User: The target is a cold shock domain-containing protein from Nocardia.

Target sequence: MHAEGVRTAQGRIWRWNRKRATGIVMSTTDDQIWFGLDSLRGRNFDDINLGDAVEVEYEFAQQDSHSLRAVRITWIDN

Starting minibinder: SVEALFREFRRKGFEGGYAEFARAVRLFWSTPSLRDKKRLLRFMRYLVEREKNPEERKTMVSAYRAALEEVRALQ

Co-folded model of the target and the binder:
Amino acid sequence: MHAEGVRTAQGRIWRWNRKRATGIVMSTTDDQIWFGLDSLRGRNFDDINLGDAVEVEYEFAQQDSHSLRAVRITWIDN
Amino acid sequence: SVEALFREFRRKGFEGGYAEFARAVRLFWSTPSLRDKKRLLRFMRYLVEREKNPEERKTMVSAYRAALEEVRALQ
């Protein structure tokens, strides 16, 4: 049985580094959710822009104080 | 580490997918070694060429291109 700590939020792409394939989603509740390549499956980097509306599935990461890590990002078109 | 990644890859019979690719990307941007970056870039290309899932492959190609640009800039 895997952990059940995954949560969902809506937000916008706030930071994006296309070289490192990393960034931050700023949620509607002002949580900063770090993301990396693991959460970007199916997305072309040319289609990732600051301000994009997204839904993000995320978890608490045990390793650092910025602690929220995206598992999956889904873009909200329009 | 880079060596741990390649040891695991060899142990699995030269098989790997998106998770191994993502790990290679993280290592690529964390290592200062151009030699290791080139090794990781070849590994990334190998995984891209074998990826059957078109959605995953699309994302992997984007990350591979970014890494390729970096190696070209360093040479």

Advisor: Every structure and every change in binding described here is predicted, not measured.

User: The first candidate makes two substitutions in the binder, Y18→E and E55→Q. Y18, on helix 2, lies against the target's L37 and R41 and hydrogen-bonds to the L37 backbone. E55, on helix 4, has a backbone-to-backbone hydrogen bond with target G42. What happens?

Advisor: By the model, this candidate is less likely to bind, so the starting design remains the parent. No reliable pose emerges to show new contacts. Losing the aromatic ring may matter, but the two effects cannot be separated.

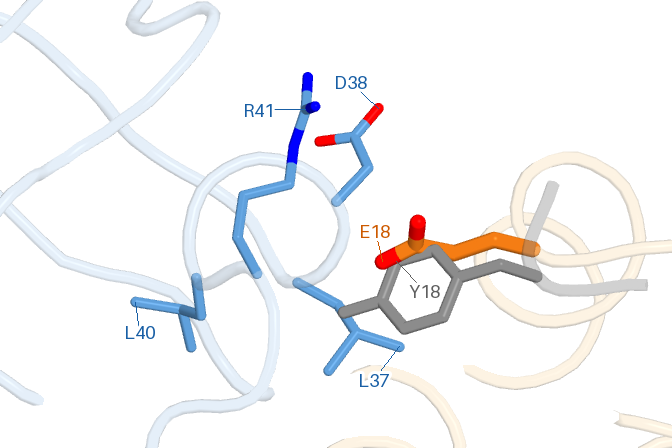
Y18→E beside target L37, D38, L40 and R41, with the old side chain gray, the new one orange and target residues blue. Dashes in these pictures mark polar contacts in a single prediction; the text follows the consensus of the predictions, so the two can differ.

User: What about Y18→S alone, replacing that same ring against target L37 and R41?

Advisor: Binding again becomes less likely in the model, and the parent stays. The binder's placement is uncertain, but serine is probably too short to cover the leucine and arginine as tyrosine does.

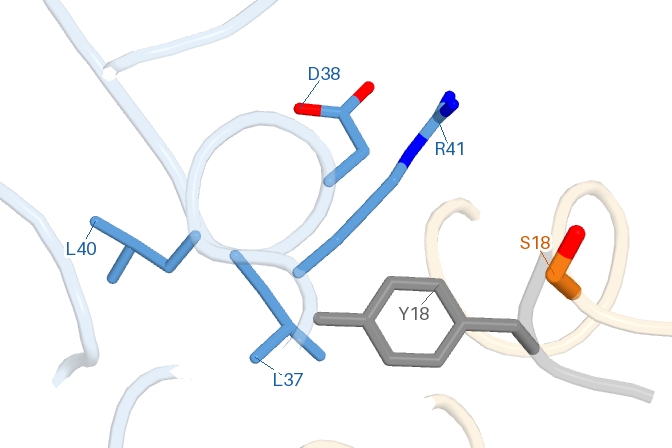
Y18→S with target L37, D38, L40 and R41.

User: Binder V25, on helix 2, also touches target L37. How does V25→Y fare?

Advisor: The predicted chance of binding is about the same, so valine is kept. Tyrosine still meets L37, reaches target K19, R20 and A21, and hydrogen-bonds to the K19 backbone. These contacts do not explain why nothing is gained.

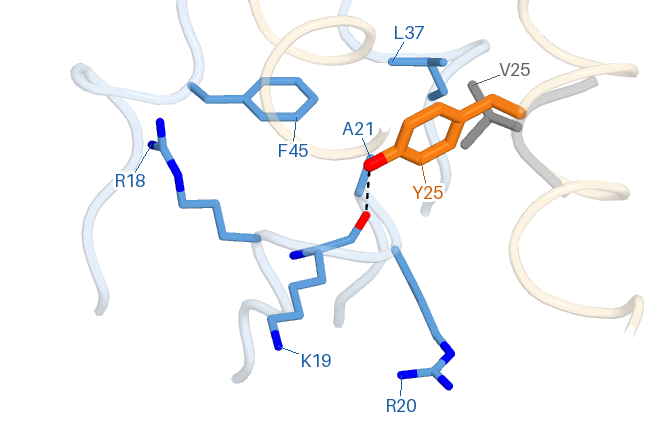
V25→Y among target R18, K19, R20, A21, L37 and F45.

User: G16 sits in a binder loop and has no lasting contact with the target. What does G16→D do?

Advisor: It makes the design more likely to bind, by the model, and this becomes the parent. The aspartate forms a salt bridge with target R41. Binder A22 also meets target D38, while binder E55 leaves target G42 and binder S62 loses its hydrogen bond to the target's F45 backbone. Giving the arginine a polar partner plausibly outweighs those losses.

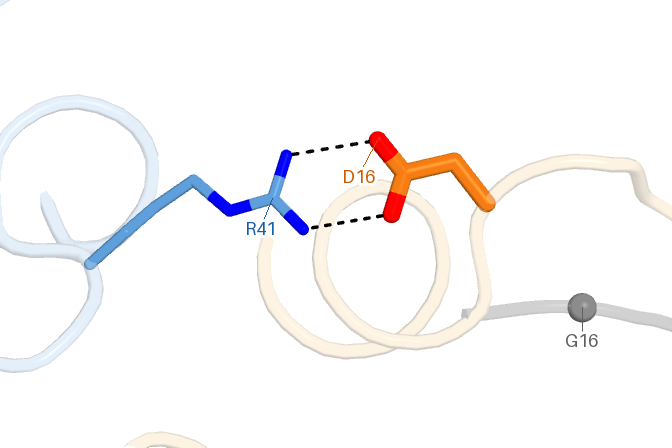
G16→D near target R41, with the old binder laid onto the new pose.

User: A22, on binder helix 2, now rests against target L37 and D38. What follows from A22→Y?

Advisor: The model finds this candidate far less likely to bind, and alanine stays. No dependable arrangement of the complex is found. The helix probably runs too close to the target here to admit a large ring.

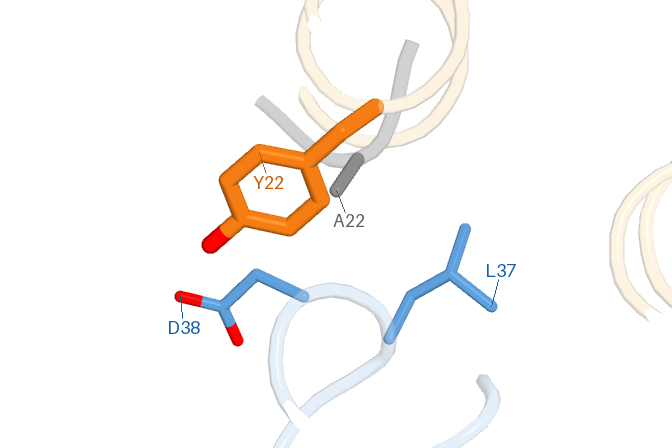
A22→Y beside target L37 and D38.

User: E56, on binder helix 4, lies against target R41 and forms a salt bridge with it. And E56→R?

Advisor: Predicted binding becomes far less likely, so the parent is unchanged. The pose is too uncertain to read, but a long, positive side chain would be expected to repel the arginine that glutamate attracts.

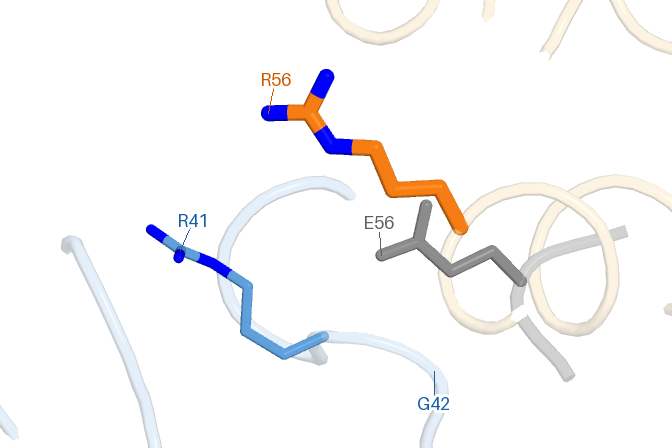
E56→R with target R41 and G42.

User: In the binder loop, D16 pairs with target R41. How does D16→I compare?

Advisor: It is less likely to bind, by the model, and aspartate is retained. Isoleucine finds no lasting partner. Binder E55 regains contact with target G42, and binder A22 loses target D38. A branched hydrocarbon presumably has little to offer the arginine's charged end.

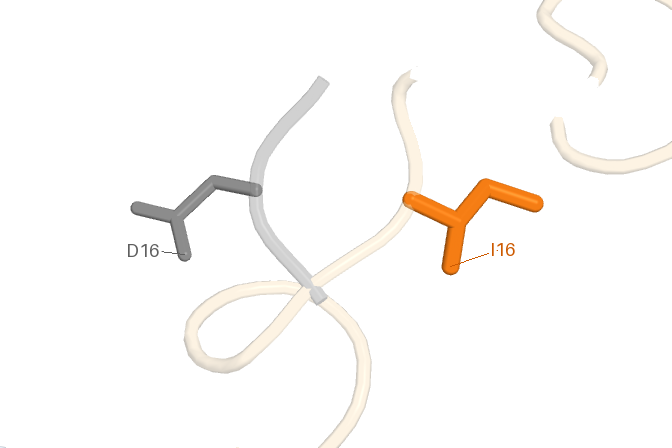
D16→I, with the old binder laid onto the new pose.

User: What if binder A22, against target L37 and D38, takes the substitution A22→M?

Advisor: The model makes binding less likely, so it is not carried forward. Methionine touches the same residues, and binder E55 and K58 pick up target G42 and N44. However, the salt bridges from binder D16 to target R41 and from binder R26 to target D38 disappear. As with tyrosine, bulk seems to be the trouble, here perhaps shifting how the binder sits.

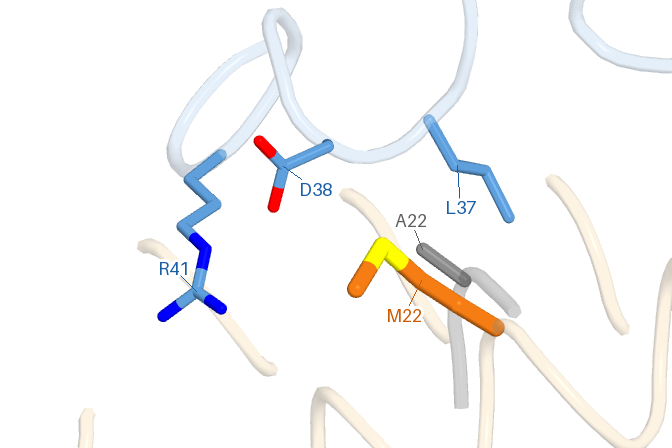
A22→M near target L37, D38 and R41.

User: T59, on binder helix 4, hydrogen-bonds to the backbone of target R43 in this parent. What comes of T59→I?

Advisor: The candidate is about as likely to bind as the parent, by the model, and is not adopted. Isolocating against target G42, R43 and F45, the isoleucine has no hydroxyl for that bond. The added nonpolar contact may roughly repay the loss.

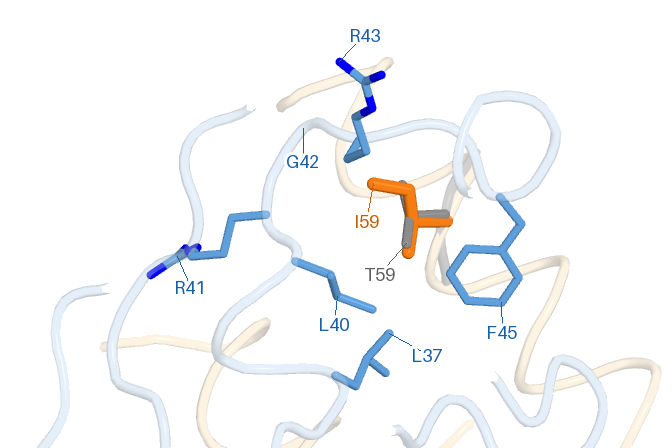
T59→I among target L37, L40, R41, G42, R43 and F45.

User: Next come W29→L and E56→A together. Binder W29, on helix 2, lies along target K19 and R20, with a backbone hydrogen bond to R20. Binder E56 has its salt bridge to target R41. What is the result?

Advisor: Together they leave the design less likely to bind in the model, and the parent stands. Leucine reaches only R20, and alanine touches R41 without a charge pair. Binder E70 also loses its salt bridge to target K19, although helix 4 gains contacts at target G42 and N44. Either smaller side chain could be responsible.

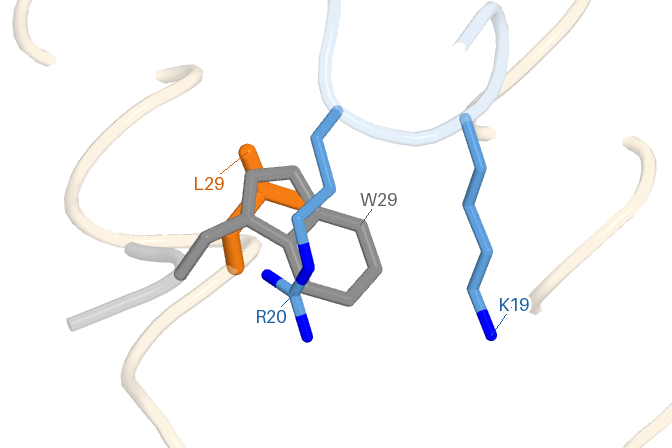
W29→L beside target K19 and R20.

User: Binder Y18 currently touches target L37, D38 and R41 and hydrogen-bonds to the L37 backbone. What about Y18→W?

Advisor: This candidate is more likely to bind, by the model, and takes over as parent. Tryptophan spreads across target L37, L40, R41 and G42, though binder R26 loses its salt bridge to target D38. The broader ring probably covers this patch better, which fits the poorer result with serine.

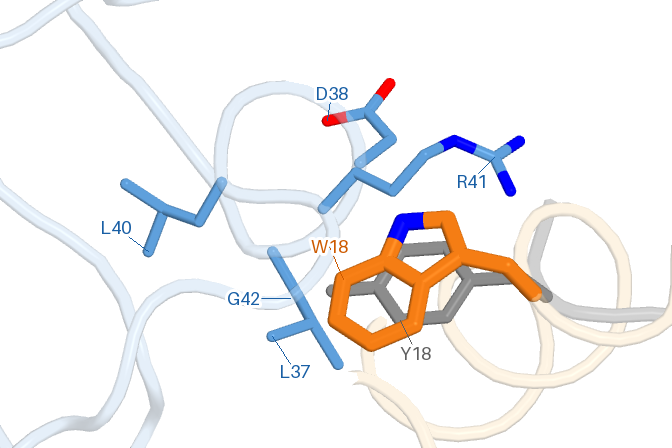
Y18→W with target L37, D38, L40, R41 and G42.

User: S62, on binder helix 4, sits against target F45. How does S62→E do?

Advisor: The model rates it more likely to bind, so E62 joins D16 and W18 in the parent. Glutamate keeps the F45 contact and forms a salt bridge with target R18. Its reach and charge likely account for the gain, despite lost packing between binder W18 and target L40 and between binder E56 and target R41.

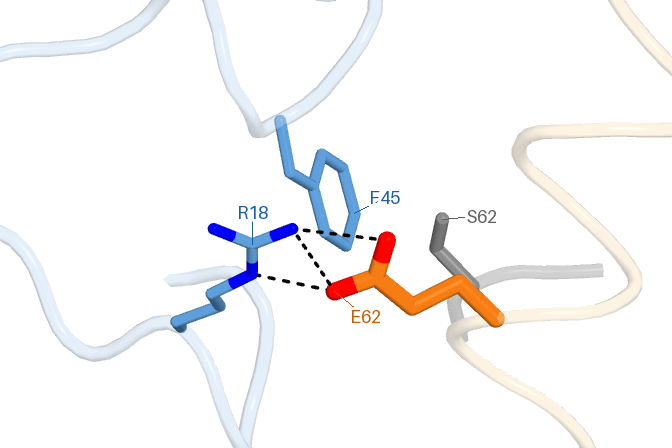
S62→E beside target R18 and F45.

User: Consider D16→N with W18→H. Binder D16 pairs with target R41, while W18 now touches target L37, R41 and G42 and hydrogen-bonds to the L37 backbone. What happens?

Advisor: Binding is far less likely, by the model, and neither substitution is kept. The binder cannot be placed with any certainty. A smaller, more polar ring and a lost charge could both matter around R41, and this candidate alone cannot divide the blame.

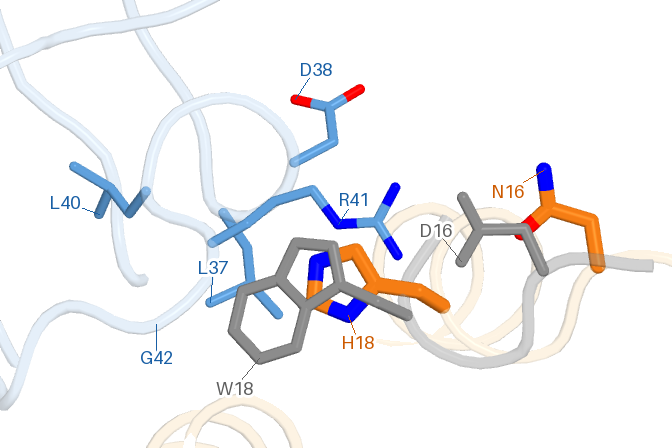
W18→H and D16→N with target L37, D38, L40, R41 and G42.

User: And D16→Y, again replacing the loop's salt bridge to target R41?

Advisor: That design comes out less likely to bind in the model, leaving the parent as it is. Tyrosine makes no sustained target contact. Binder W18 and T59 lose their hold on target G42, while binder E56 settles back against R41. Like isoleucine, a bulky, largely nonpolar residue seems ill suited to this loop position.

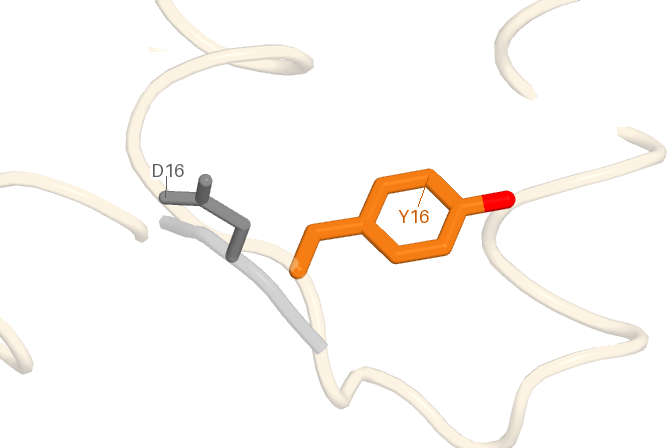
D16→Y, with the old binder laid onto the new pose.

User: Another candidate combines T59→I and A66→N on binder helix 4. T59 now touches target G42 and F45 and hydrogen-bonds to the G42 and R43 backbones. A66 touches target K19. How does it fare?

Advisor: By the model it is more likely to bind, and both substitutions enter the parent. Isoleucine lies along target G42, R43, N44 and F45. Asparagine keeps the K19 contact and adds a hydrogen bond to its backbone. Binder W18 and E56 also regain packing against target L40 and R41, respectively, though W18 leaves G42. The earlier neutral result for T59→I hints at a role for asparagine, but the parent has changed since, so the gain belongs to the pair.

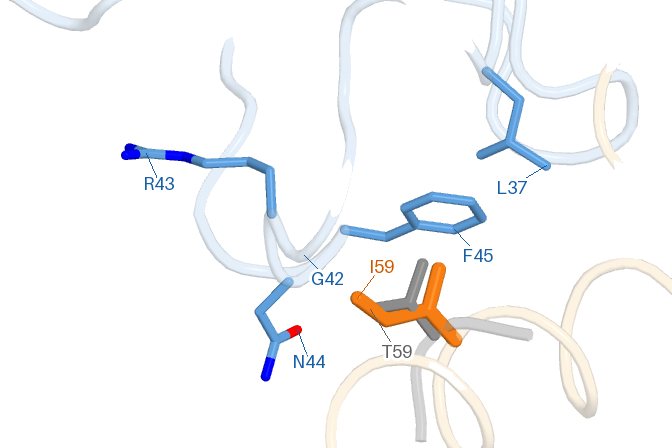
T59→I with target L37, G42, R43, N44 and F45.

User: What about K38→R with E56→L? Binder K38, on helix 3, has no persistent target contact, and E56 both lies against and pairs with target R41.

Advisor: The modelled likelihood of binding hardly moves, and the parent is retained. The new arginine stays out of the interface, while leucine rests on R41 without a salt bridge. Nonpolar contact along that side chain may stand in for the charge pair, suggesting that position 56 need not be acidic.

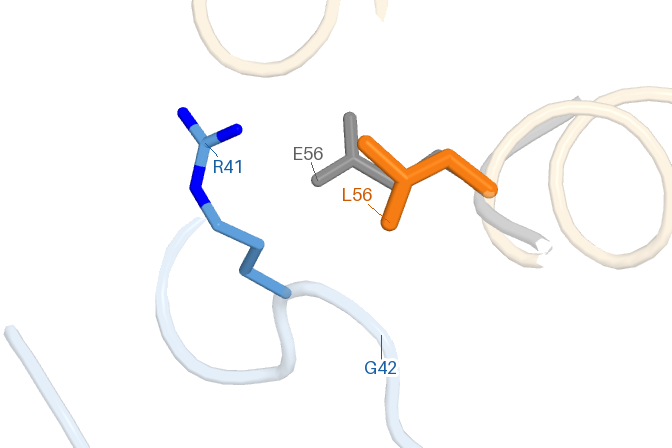
E56→L near target R41 and G42.

User: What does D16→N do on its own, where the binder's aspartate pairs with target R41?

Advisor: It leaves the design about equally likely to bind, by the model, so D16 stays. Asparagine only grazes R41. The salt bridge therefore looks dispensable in this parent, and a compact polar residue may simply suit the loop. This also points to W18→H as the main cause of the earlier large drop, although that parent differs.

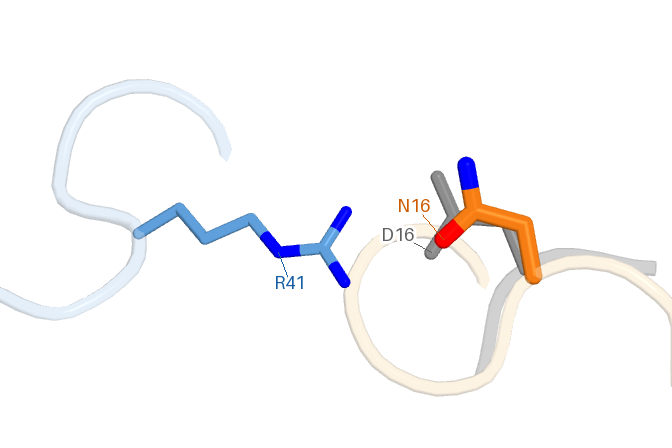
D16→N beside target R41.

User: And D16→E, lengthening the acid that pairs with target R41?

Advisor: The model sees no clear change in how likely it is to bind, and the parent holds. Glutamate forms the same salt bridge, so the loop apparently accommodates the extra length.

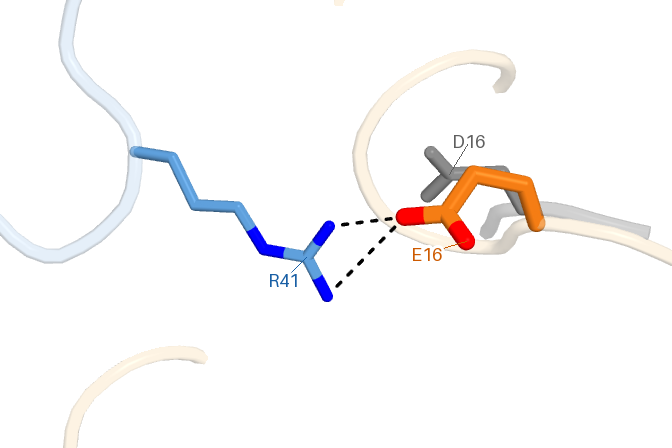
D16→E beside target R41.

User: Which design is best overall?

Advisor: It is the parent carrying G16→D, Y18→W, T59→I, S62→E and A66→N. By the model, it is far more likely to bind than the starting design, and its interface is predicted with confidence.

Its sequence: SVEALFREFRRKGFEDGWAEFARAVRLFWSTPSLRDKKRLLRFMRYLVEREKNPEERKIMVEAYRNALEEVRALQ

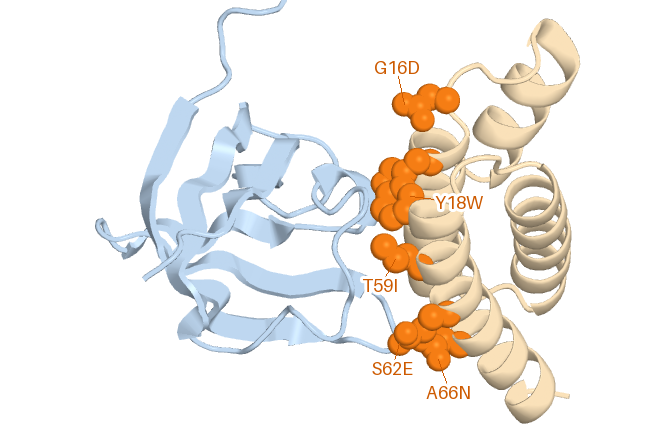
The whole final complex, with the target pale blue, the binder pale orange and side chains that differ from the start as orange spheres.

User: What does this target want from a binder?

Advisor: The predictions favor nonpolar cover over the target's stretch from L37 to F45, bordered by partners for its basic residues. On binder helix 2, that means a large aromatic at 18, preferably tryptophan, and a small alanine at 22, with F21 joining them against target L37. Binder W29 covers target K19 and R20, and binder R26 rests on target W34, though neither contribution is isolated.

On helix 4, they favor glutamate at 62 to reach target R18, and isoleucine at 59, along target G42 to F45, together with asparagine at 66, bonded to the target's K19 backbone. Binder E70 pairs with that lysine's charge. Near target R41, binder position 16 does best with aspartate, glutamate or asparagine, and position 56 accepts glutamate or, apparently, leucine.

The predictions argue against shrinking the binder's ring at 18, adding bulk at 22, placing large hydrophobic residues at 16, putting a positive charge at 56, or trimming 29 and 56 together.